# Shaping a minibinder for an ASCH domain protein

The target is an ASCH domain-containing protein from Methylophilaceae, and the sequence shown may be just one domain of it. Its modelled binding site spans helices, loops and strand residues, offering a mixture of aromatic rings, charged groups and exposed backbone.

Target sequence: MSNTPTLFPKGLTKALSLKQPYAWLIANGYLLVDDRTWGTQYRGPILIHASKGLYEVYYDYLKSNTDIPLPDKDKLEYGGVVGIANLVLCCLPGDLPKNISRQQRAHFGGVHQEYFGFLFEQARPVALMPCRGKLGIFEINIDELLAAPPAAQAELF

Starting minibinder, 67 residues: ELLFRFIKKKEDKDGNEYLLIIDYRKIGDKYYKITSIVYRDENGKLKVKSKTFELKEEQVAELKRIL

Modelled complex:
Amino acid sequence: MSNTPTLFPKGLTKALSLKQPYAWLIANGYLLVDDRTWGTQYRGPILIHASKGLYEVYYDYLKSNTDIPLPDKDKLEYGGVVGIANLVLCCLPGDLPKNISRQQRAHFGGVHQEYFGFLFEQARPVALMPCRGKLGIFEINIDELLAAPPAAQAELF
Amino acid sequence: ELLFRFIKKKEDKDGNEYLLIIDYRKIGDKYYKITSIVYRDENGKLKVKSKTFELKEEQVAELKRIL
């Protein structure tokens, strides 16, 4: 386990919003690829934002059929930044580069070739930082979020 | 031996969530593709339906290029 403190980029930082459990899975490195109907040329640091929804069939399937240490449903975090990662690739499954690992390749879907796969590396969870999500890749002023007043922090309880 | 597993969340025409799971397995000297759907029945219970296909040699060759 890393003992290095999490470093955030300064200022406006790219973010991507996902429903649970995807946000938790990506932030904790159990899932490396998120599928979207749109692509991006952005590569680099990206905040993992958990929206307010839960894919319950997926959660229940993972809980029953894997050893992934998913938190209970009532312990999952919503409505804020829960992690940070590096977005390293965005491509269709038919365009996968040969220089990625077998583990990375396994996360791209085999039958849904109209979806772009966003490949994340070096994901790490962070303490929930509440904020609203937006569609697509959006920007958050991380300096402002880290300096949030106590009233905003009290909403977490 | 499970070689690959792909999981994709889907919605049916009525907006009900289901999962599509594609497994590629090696059992003995043969290779298989197992397609499953995972869904919630009318009583709220999680159900699985699966179909298994044995891969032909050209499909095995393609799979091995991905591995």
């Amino acid at each position: 386990m890393s003992n290095t403190p999490t470093l955030f980029p300064k200022g406006l930082t790219k973010a991507l919003s996902l429903k649970q459990p995807y946000a938790w899975l990506i932030a904790n490195g159990y899932l490396l690829v998120d599928d979207r109907t749109w692509g991006t040329q952005y590569r680099g640091p990206i905040l993992i934002h958990a929206s307010k929804g839960l894919y319950e069939v997926y959660y229940d399937y993972l809980k029953s059929n894997t050893d992934i240490p998913l938190p209970d449903k009532d312990k999952l975090e919503y409505g804020g930044v829960v992690g940070i990662a590096n977005l390293v690739l965005c491509c269709l499954p038919g365009d996968l580069p040969k220089n990625i690992s077998r583990q990375q390749r396994a996360h791209f879907g085999g039958v849904h070739q109209e979806y772009f796969g966003f490949l994340f590396e070096q994901a790490r969870p962070v303490a929930l930082m509440p904020c609203r999500g937006k569609l697509g890749i959006f920007e958050i002023n991380i300096d402002e979020l880290l300096a949030a007043p106590p009233a905003a922090q009290a909403e977490l309880f | 031996e499970l070689l690959f597993r792909f999981i994709k969340k889907k919605e049916d025409k009525d907006g009900n969530e289901y999962l599509l799971i594609i497994d590629y397995r090696k059992i003995g000297d043969k290779y298989y593709k197992i397609t499953s759907i995972v869904y919630r029945d009318e009583n709220g219970k999680l159900k699985v339906k699966s179909k298994t296909f044995e891969l032909k040699e050209e499909q095995v060759a393609e799979l091995k290029r991905i591995l």

All structures and binding outcomes here are computed, and none comes from an experiment. Each round tests a mutation against the template, meaning the best design so far. The first template is the starting binder, whose placement on the target is uncertain.

## Round 1: K10S

Problem: What happens when serine replaces Lys10 in the binder's first strand?

Solution: K10S is predicted to bind worse and is dropped. It removes a long, positively charged side chain, but neither version docks reliably enough for contacts to explain the loss.

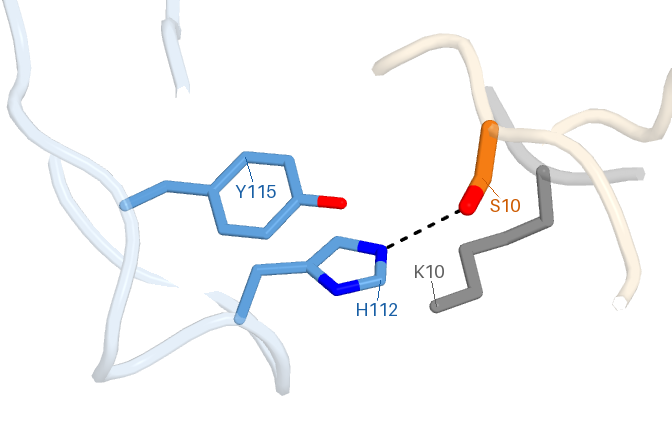
K10S near target His112 and Tyr115, with the old side chain gray, the new one orange and target residues blue. The close-ups each come from a single predicted structure, whose polar contacts are dashed; a bond that most other predictions lack is treated as absent in the text.

## Round 2: L20Q

Problem: How does polar glutamine compare with Leu20 in the binder's second strand?

Solution: L20Q is about level by the score, so the template stays. The binder's placement remains unsettled with either residue.

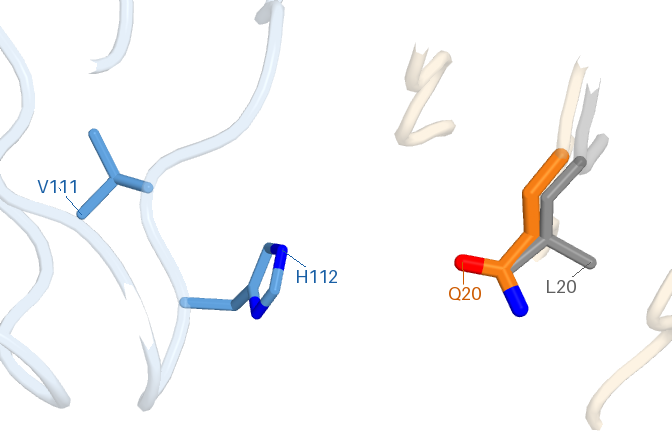
L20Q with target Val111 and His112.

## Round 3: E17P

Problem: What does proline do in place of binder Glu17, also in the second strand?

Solution: E17P is inferior by the score and is discarded. There are no dependable contacts to compare. Proline removes the negative charge and lacks the backbone NH used in strand pairing, and either could matter.

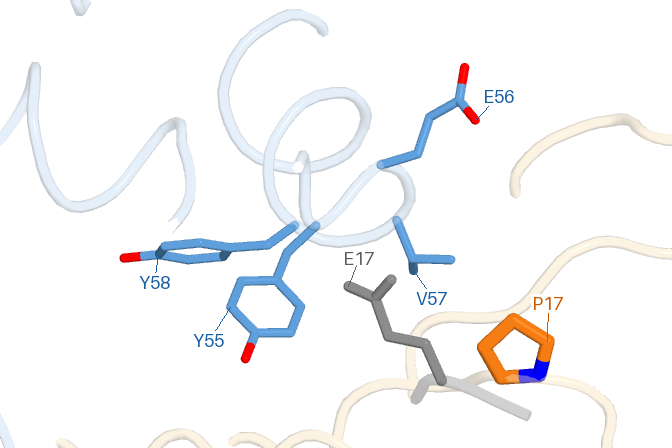
E17P beside target Tyr55, Glu56, Val57 and Tyr58.

## Round 4: E17I

Problem: How does isoleucine fare at the same position?

Solution: E17I is also predicted to bind worse, so Glu17 stays. Docking is still uncertain. Because isoleucine generally suits strands, the two losses together suggest that glutamate itself contributes something.

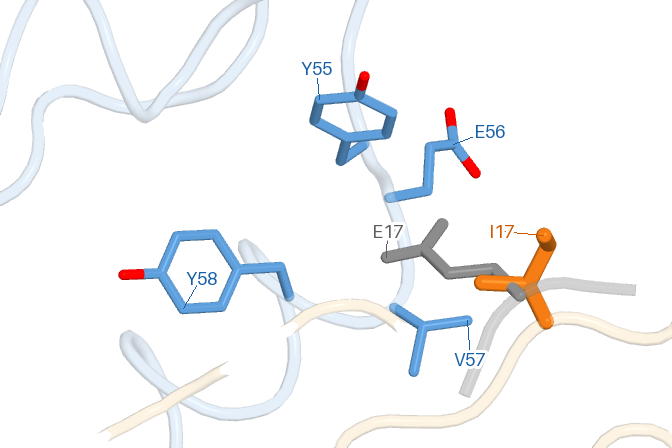
E17I beside target residues Tyr55 through Tyr58.

## Round 5: K9Y

Problem: What follows from exchanging Lys9, in the binder's first strand, for tyrosine?

Solution: K9Y leaves predicted binding essentially unchanged and is not kept. Trading a charge for an aromatic ring does not settle where the binder sits.

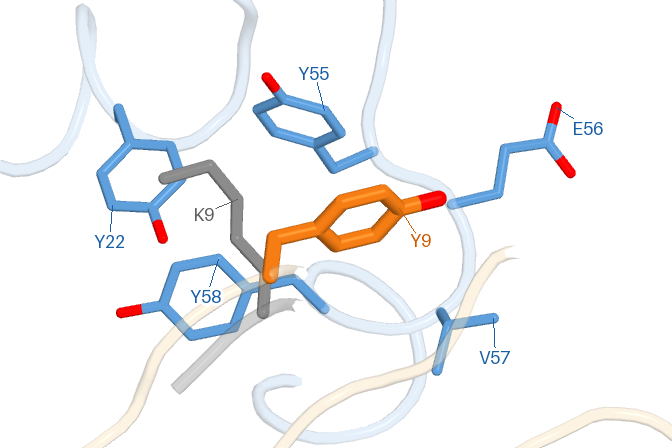
K9Y with target Tyr22, Tyr55 and Tyr58.

## Round 6: L19V

Problem: What is the effect of shortening the binder's second-strand Leu19 to valine?

Solution: L19V roughly ties with the template, which retains leucine. The variant does take up a defined position, with Val19 against target Val57 and Tyr58, but this brings no advantage by the score.

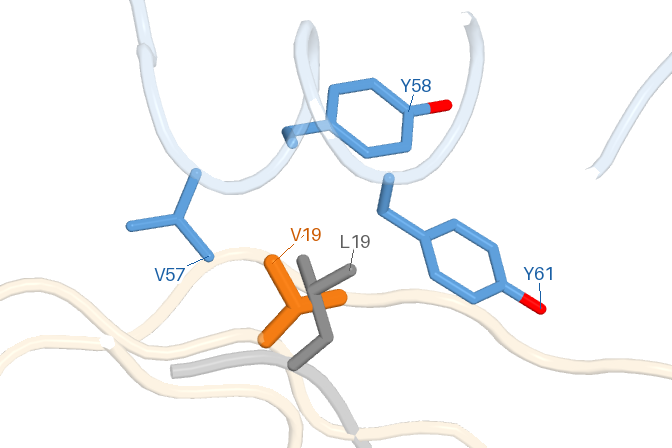
L19V with target Val57, Tyr58 and Tyr61.

## Round 7: L19A

Problem: What if binder Leu19 becomes alanine?

Solution: L19A is predicted to bind worse and is set aside. Unlike the valine variant, it cannot be placed reliably. A lone methyl group may offer too little nonpolar surface here.

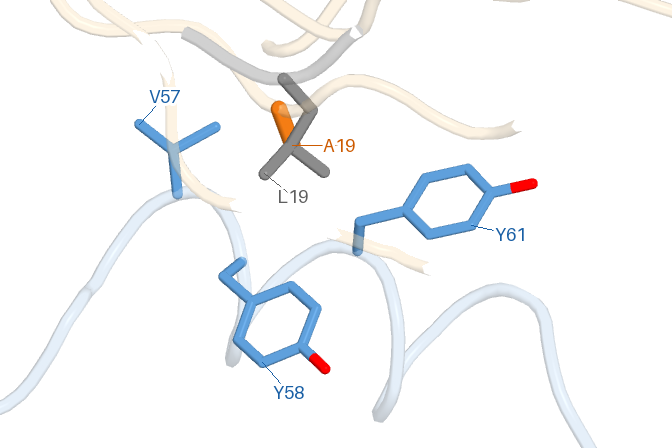
L19A near target Val57, Tyr58 and Tyr61.

## Round 8: F4N

Problem: How does the binder respond when first-strand Phe4 becomes asparagine?

Solution: F4N is superior by the score and enters the template. The previously uncertain complex now has a defined arrangement, in which Asn4 hydrogen-bonds to the backbone of target Arg105. A small amide plausibly suits this exposed backbone better than a bulky ring does.

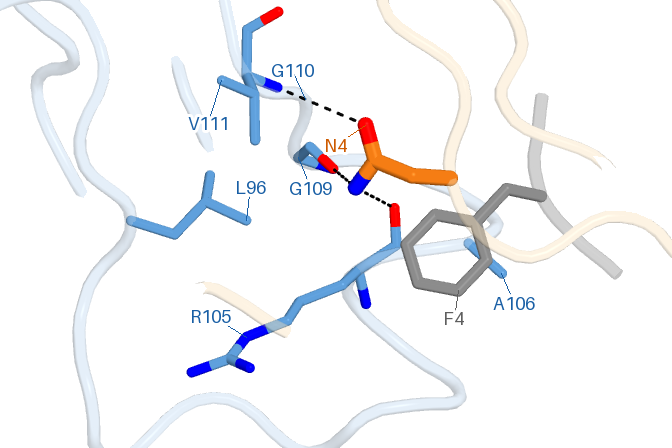
F4N among target Leu96, Arg105, Ala106 and Gly109.

## Round 9: K9N

Problem: With Asn4 in place, what does asparagine do at binder position 9?

Solution: K9N is predicted to bind far better and is carried forward. Lys9 lies against target Tyr22 and Tyr55, hydrogen-bonding to Tyr55 and, through its own backbone, to Tyr22. Asn9 still touches both rings and bonds to Tyr22 through its side chain. The compact amide may fit these tyrosines more neatly, though the contacts alone do not explain so large a gain.

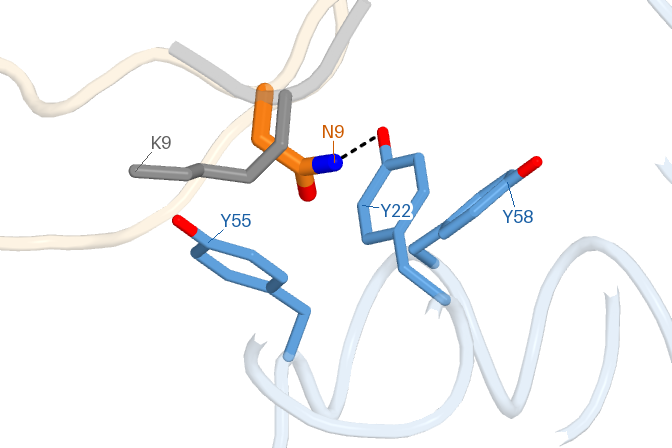
K9N with target Tyr22, Tyr55 and Tyr58.

## Round 10: N9Y

Problem: How does tyrosine compare with the binder's new Asn9?

Solution: N9Y is far inferior by the score, and Asn9 stays. Tyr9 rests on target Tyr55 and Tyr58 but gives up Tyr22, hydrogen bond included.

Elsewhere, binder Leu3 and Asn4 gain contacts with target Arg105, as does binder Arg5 with target Gly109. Binder Glu1 loses its salt bridge to target Arg102, while binder Phe6 and Glu17 lose their packing against target Tyr115 and Tyr55, respectively. The larger ring seems to disturb how the whole strand sits.

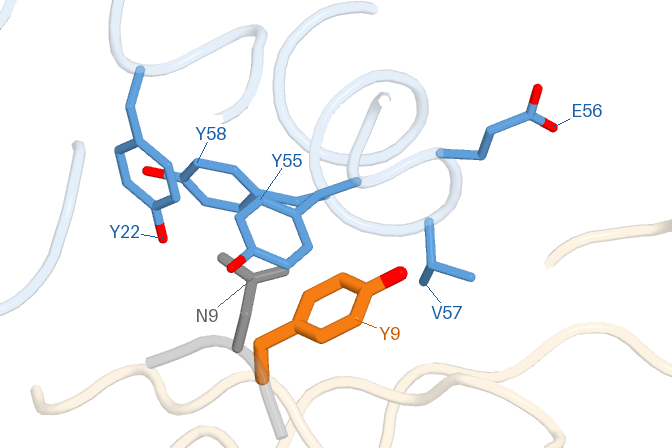
N9Y beside target Tyr22 and Tyr55 through Tyr58.

## Round 11: F6R

Problem: What happens when arginine replaces Phe6 in the binder's first strand?

Solution: F6R is predicted to bind better and joins the template. Phe6 leans on target His112 and Tyr115, whereas Arg6 forms a salt bridge with target Asp35 and hydrogen bonds to the backbone of His107 and Gly109. Its long reach and positive, hydrogen-donating tip probably suit this group of oxygen atoms.

The binder also shifts. Its Asn4 now bonds to the backbone of target Ala106 and its Leu46 meets target Tyr61, while its Glu1 loses the salt bridge to target Arg102.

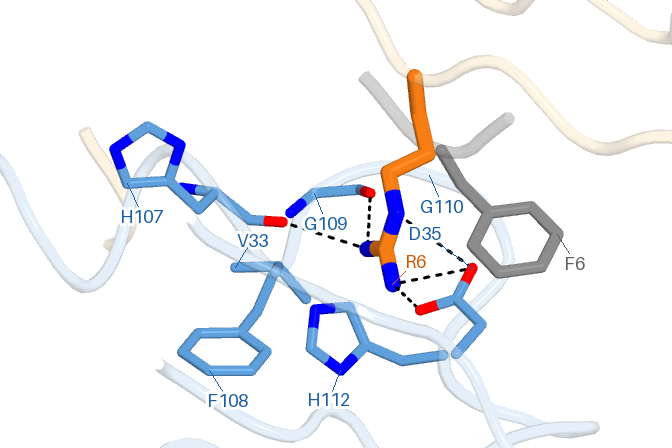
F6R among target Asp35, His107, Gly109 and His112.

## Round 12: N4G

Problem: What comes of replacing binder Asn4 with glycine?

Solution: N4G is inferior by the score and is not adopted. The hydrogen bond to the backbone of target Ala106 disappears, and Gly4 only grazes target Gly109. Binder Leu46 also parts from target Tyr61. The missing amide is a likely cause, and glycine may loosen the strand too.

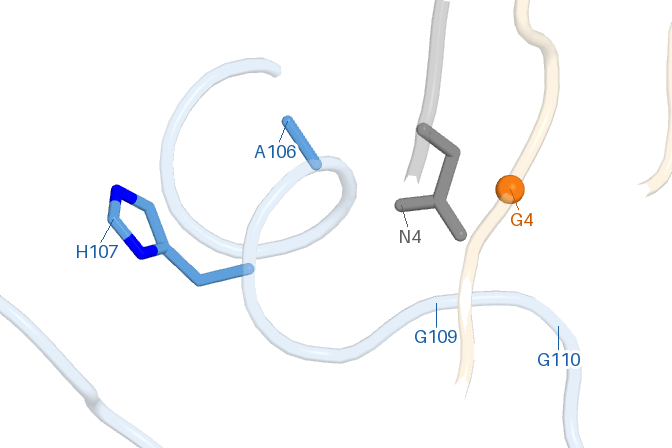
N4G with target Ala106, His107, Gly109 and Gly110.

## Round 13: L67K

Problem: How does lysine fare in place of Leu67, the loop residue ending the binder?

Solution: With L67K, predicted binding is worse, so leucine remains. Leu67 nestles against target Ala106 and uses its backbone to hydrogen-bond to target Arg102. Lys67 makes no lasting contact, and binder Asn4 loses its bond to Ala106 as well. Nonpolar packing may help hold this end in place.

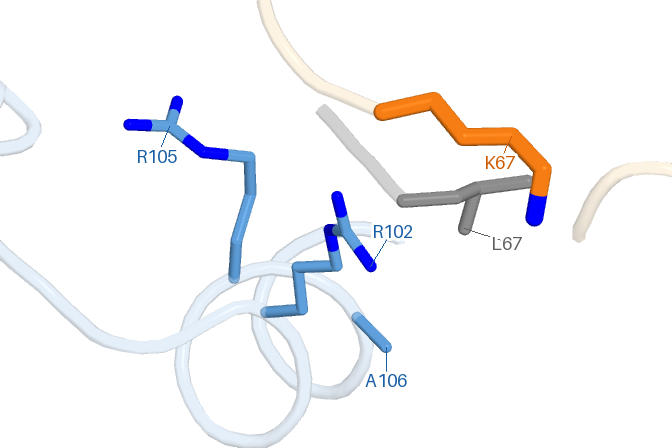
L67K near target Arg102, Arg105 and Ala106.

## Round 14: I21F

Problem: What does phenylalanine do in place of the binder's second-strand Ile21?

Solution: I21F is predicted to bind worse and is dropped. Both side chains press against target Tyr61, so the contacts leave the loss unexplained. The ring may simply be harder to accommodate.

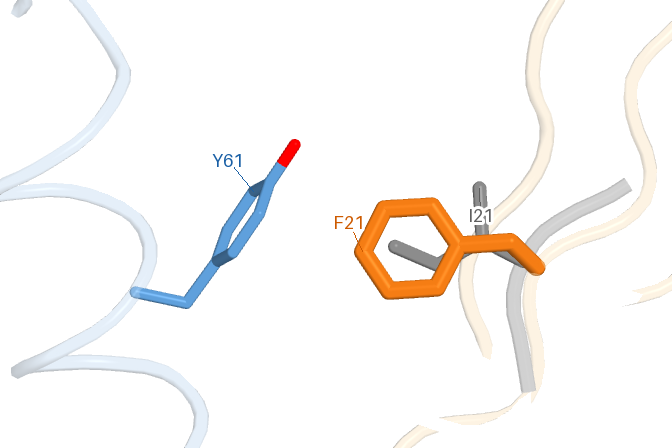
I21F beside target Tyr61.

## Round 15: L67Y

Problem: What if binder Leu67 becomes tyrosine?

Solution: L67Y is about even by the score, and the template is unchanged. Tyr67 lacks the bond to target Arg102, but lies against target Ala106 and Gly109 and hydrogen-bonds to their backbones. Binder Arg40 also picks up target Val57. The gains and the loss appear to balance.

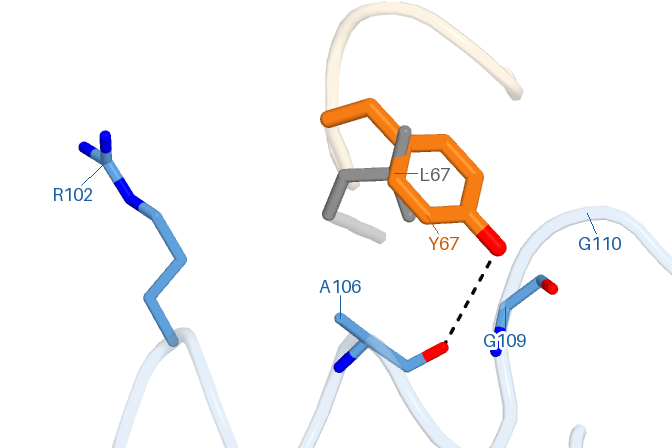
L67Y with target Arg102, Ala106, Gly109 and Gly110.

## Round 16: K10M

Problem: How does methionine compare with binder Lys10?

Solution: K10M is inferior by the score, so lysine stays. Lys10 only brushes target Glu114 and Tyr115, and Met10 has no consistent partner. Since serine also does worse, the positive charge may matter, perhaps through a loose attraction to Glu114.

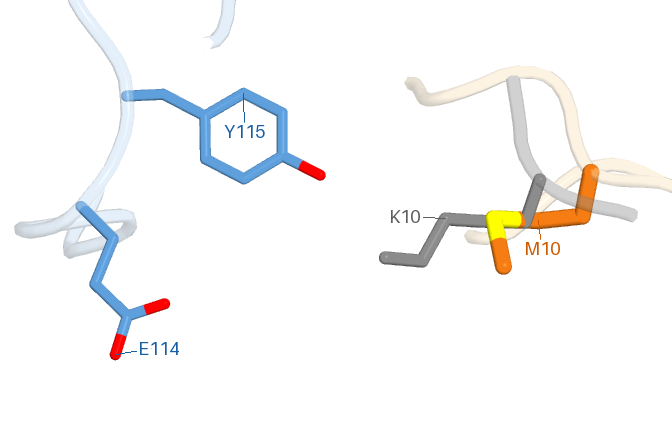
K10M near target Glu114 and Tyr115.

## Round 17: L19F

Problem: What is the effect of phenylalanine at binder position 19?

Solution: L19F is predicted to bind worse and is not kept. Like leucine, it sits against target Val57, Tyr58 and Tyr61. Binder Glu17 gains packing with target Glu56, but binder Arg5 loses its hydrogen bond to target Tyr61. Taken with the alanine and valine results, this suggests a preference for medium size.

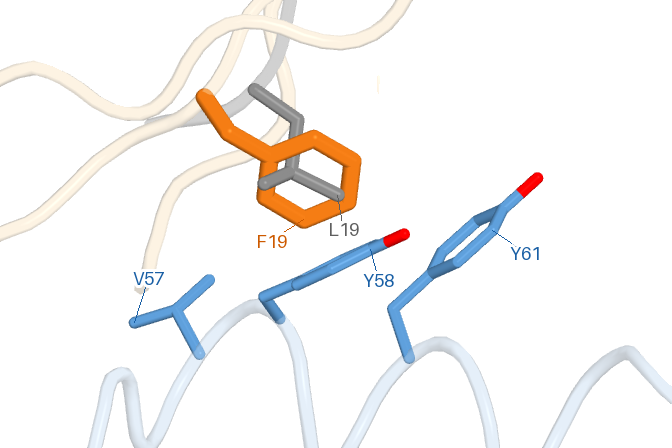
L19F with target Val57, Tyr58 and Tyr61.

## The resulting design

The best design overall is F4N+K9N+F6R, which is predicted to bind far better than the start and has a confidently modelled interface.

Final sequence: ELLNRRIKNKEDKDGNEYLLIIDYRKIGDKYYKITSIVYRDENGKLKVKSKTFELKEEQVAELKRIL

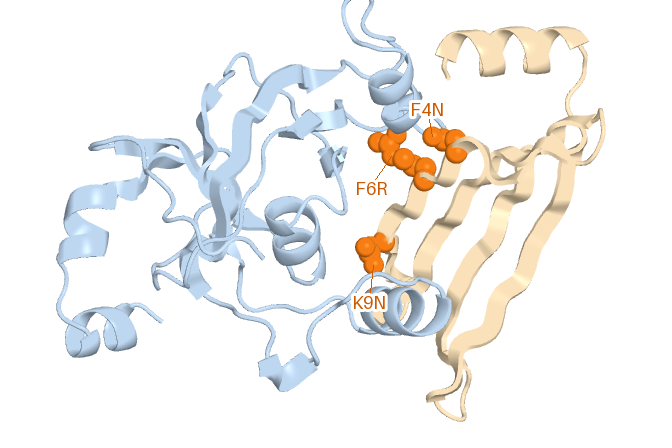
The whole final complex, with the target pale blue, the binder pale orange and the side chains changed by F4N+K9N+F6R as orange spheres.

## What does this target want from a binder?

The predictions favor specific polar side chains along the binder's first strand: a small amide at position 4 for the backbone of target Ala106, arginine at 6 for target Asp35 and nearby backbone, and asparagine at 9 for target Tyr22 and Tyr55.

They also favor medium-sized nonpolar residues, binder Leu19 and Ile21, over the target patch of Val57, Tyr58 and Tyr61. Binder Glu17 hydrogen-bonds to the target backbone from Glu56 to Tyr58, and either leucine or tyrosine at binder position 67 covers target Ala106. Untested positions add modelled support: binder Ile7, Val38 and Leu46 touch target Tyr61, and binder Arg40 pairs with target Asp60.

In the binder, the predictions argue against phenylalanine at 4, 6, 19 or 21, tyrosine or lysine at 9, and lysine at 67. They likewise discourage glycine at 4, alanine at 19, and the uncharged replacements tried for Lys10 and Glu17.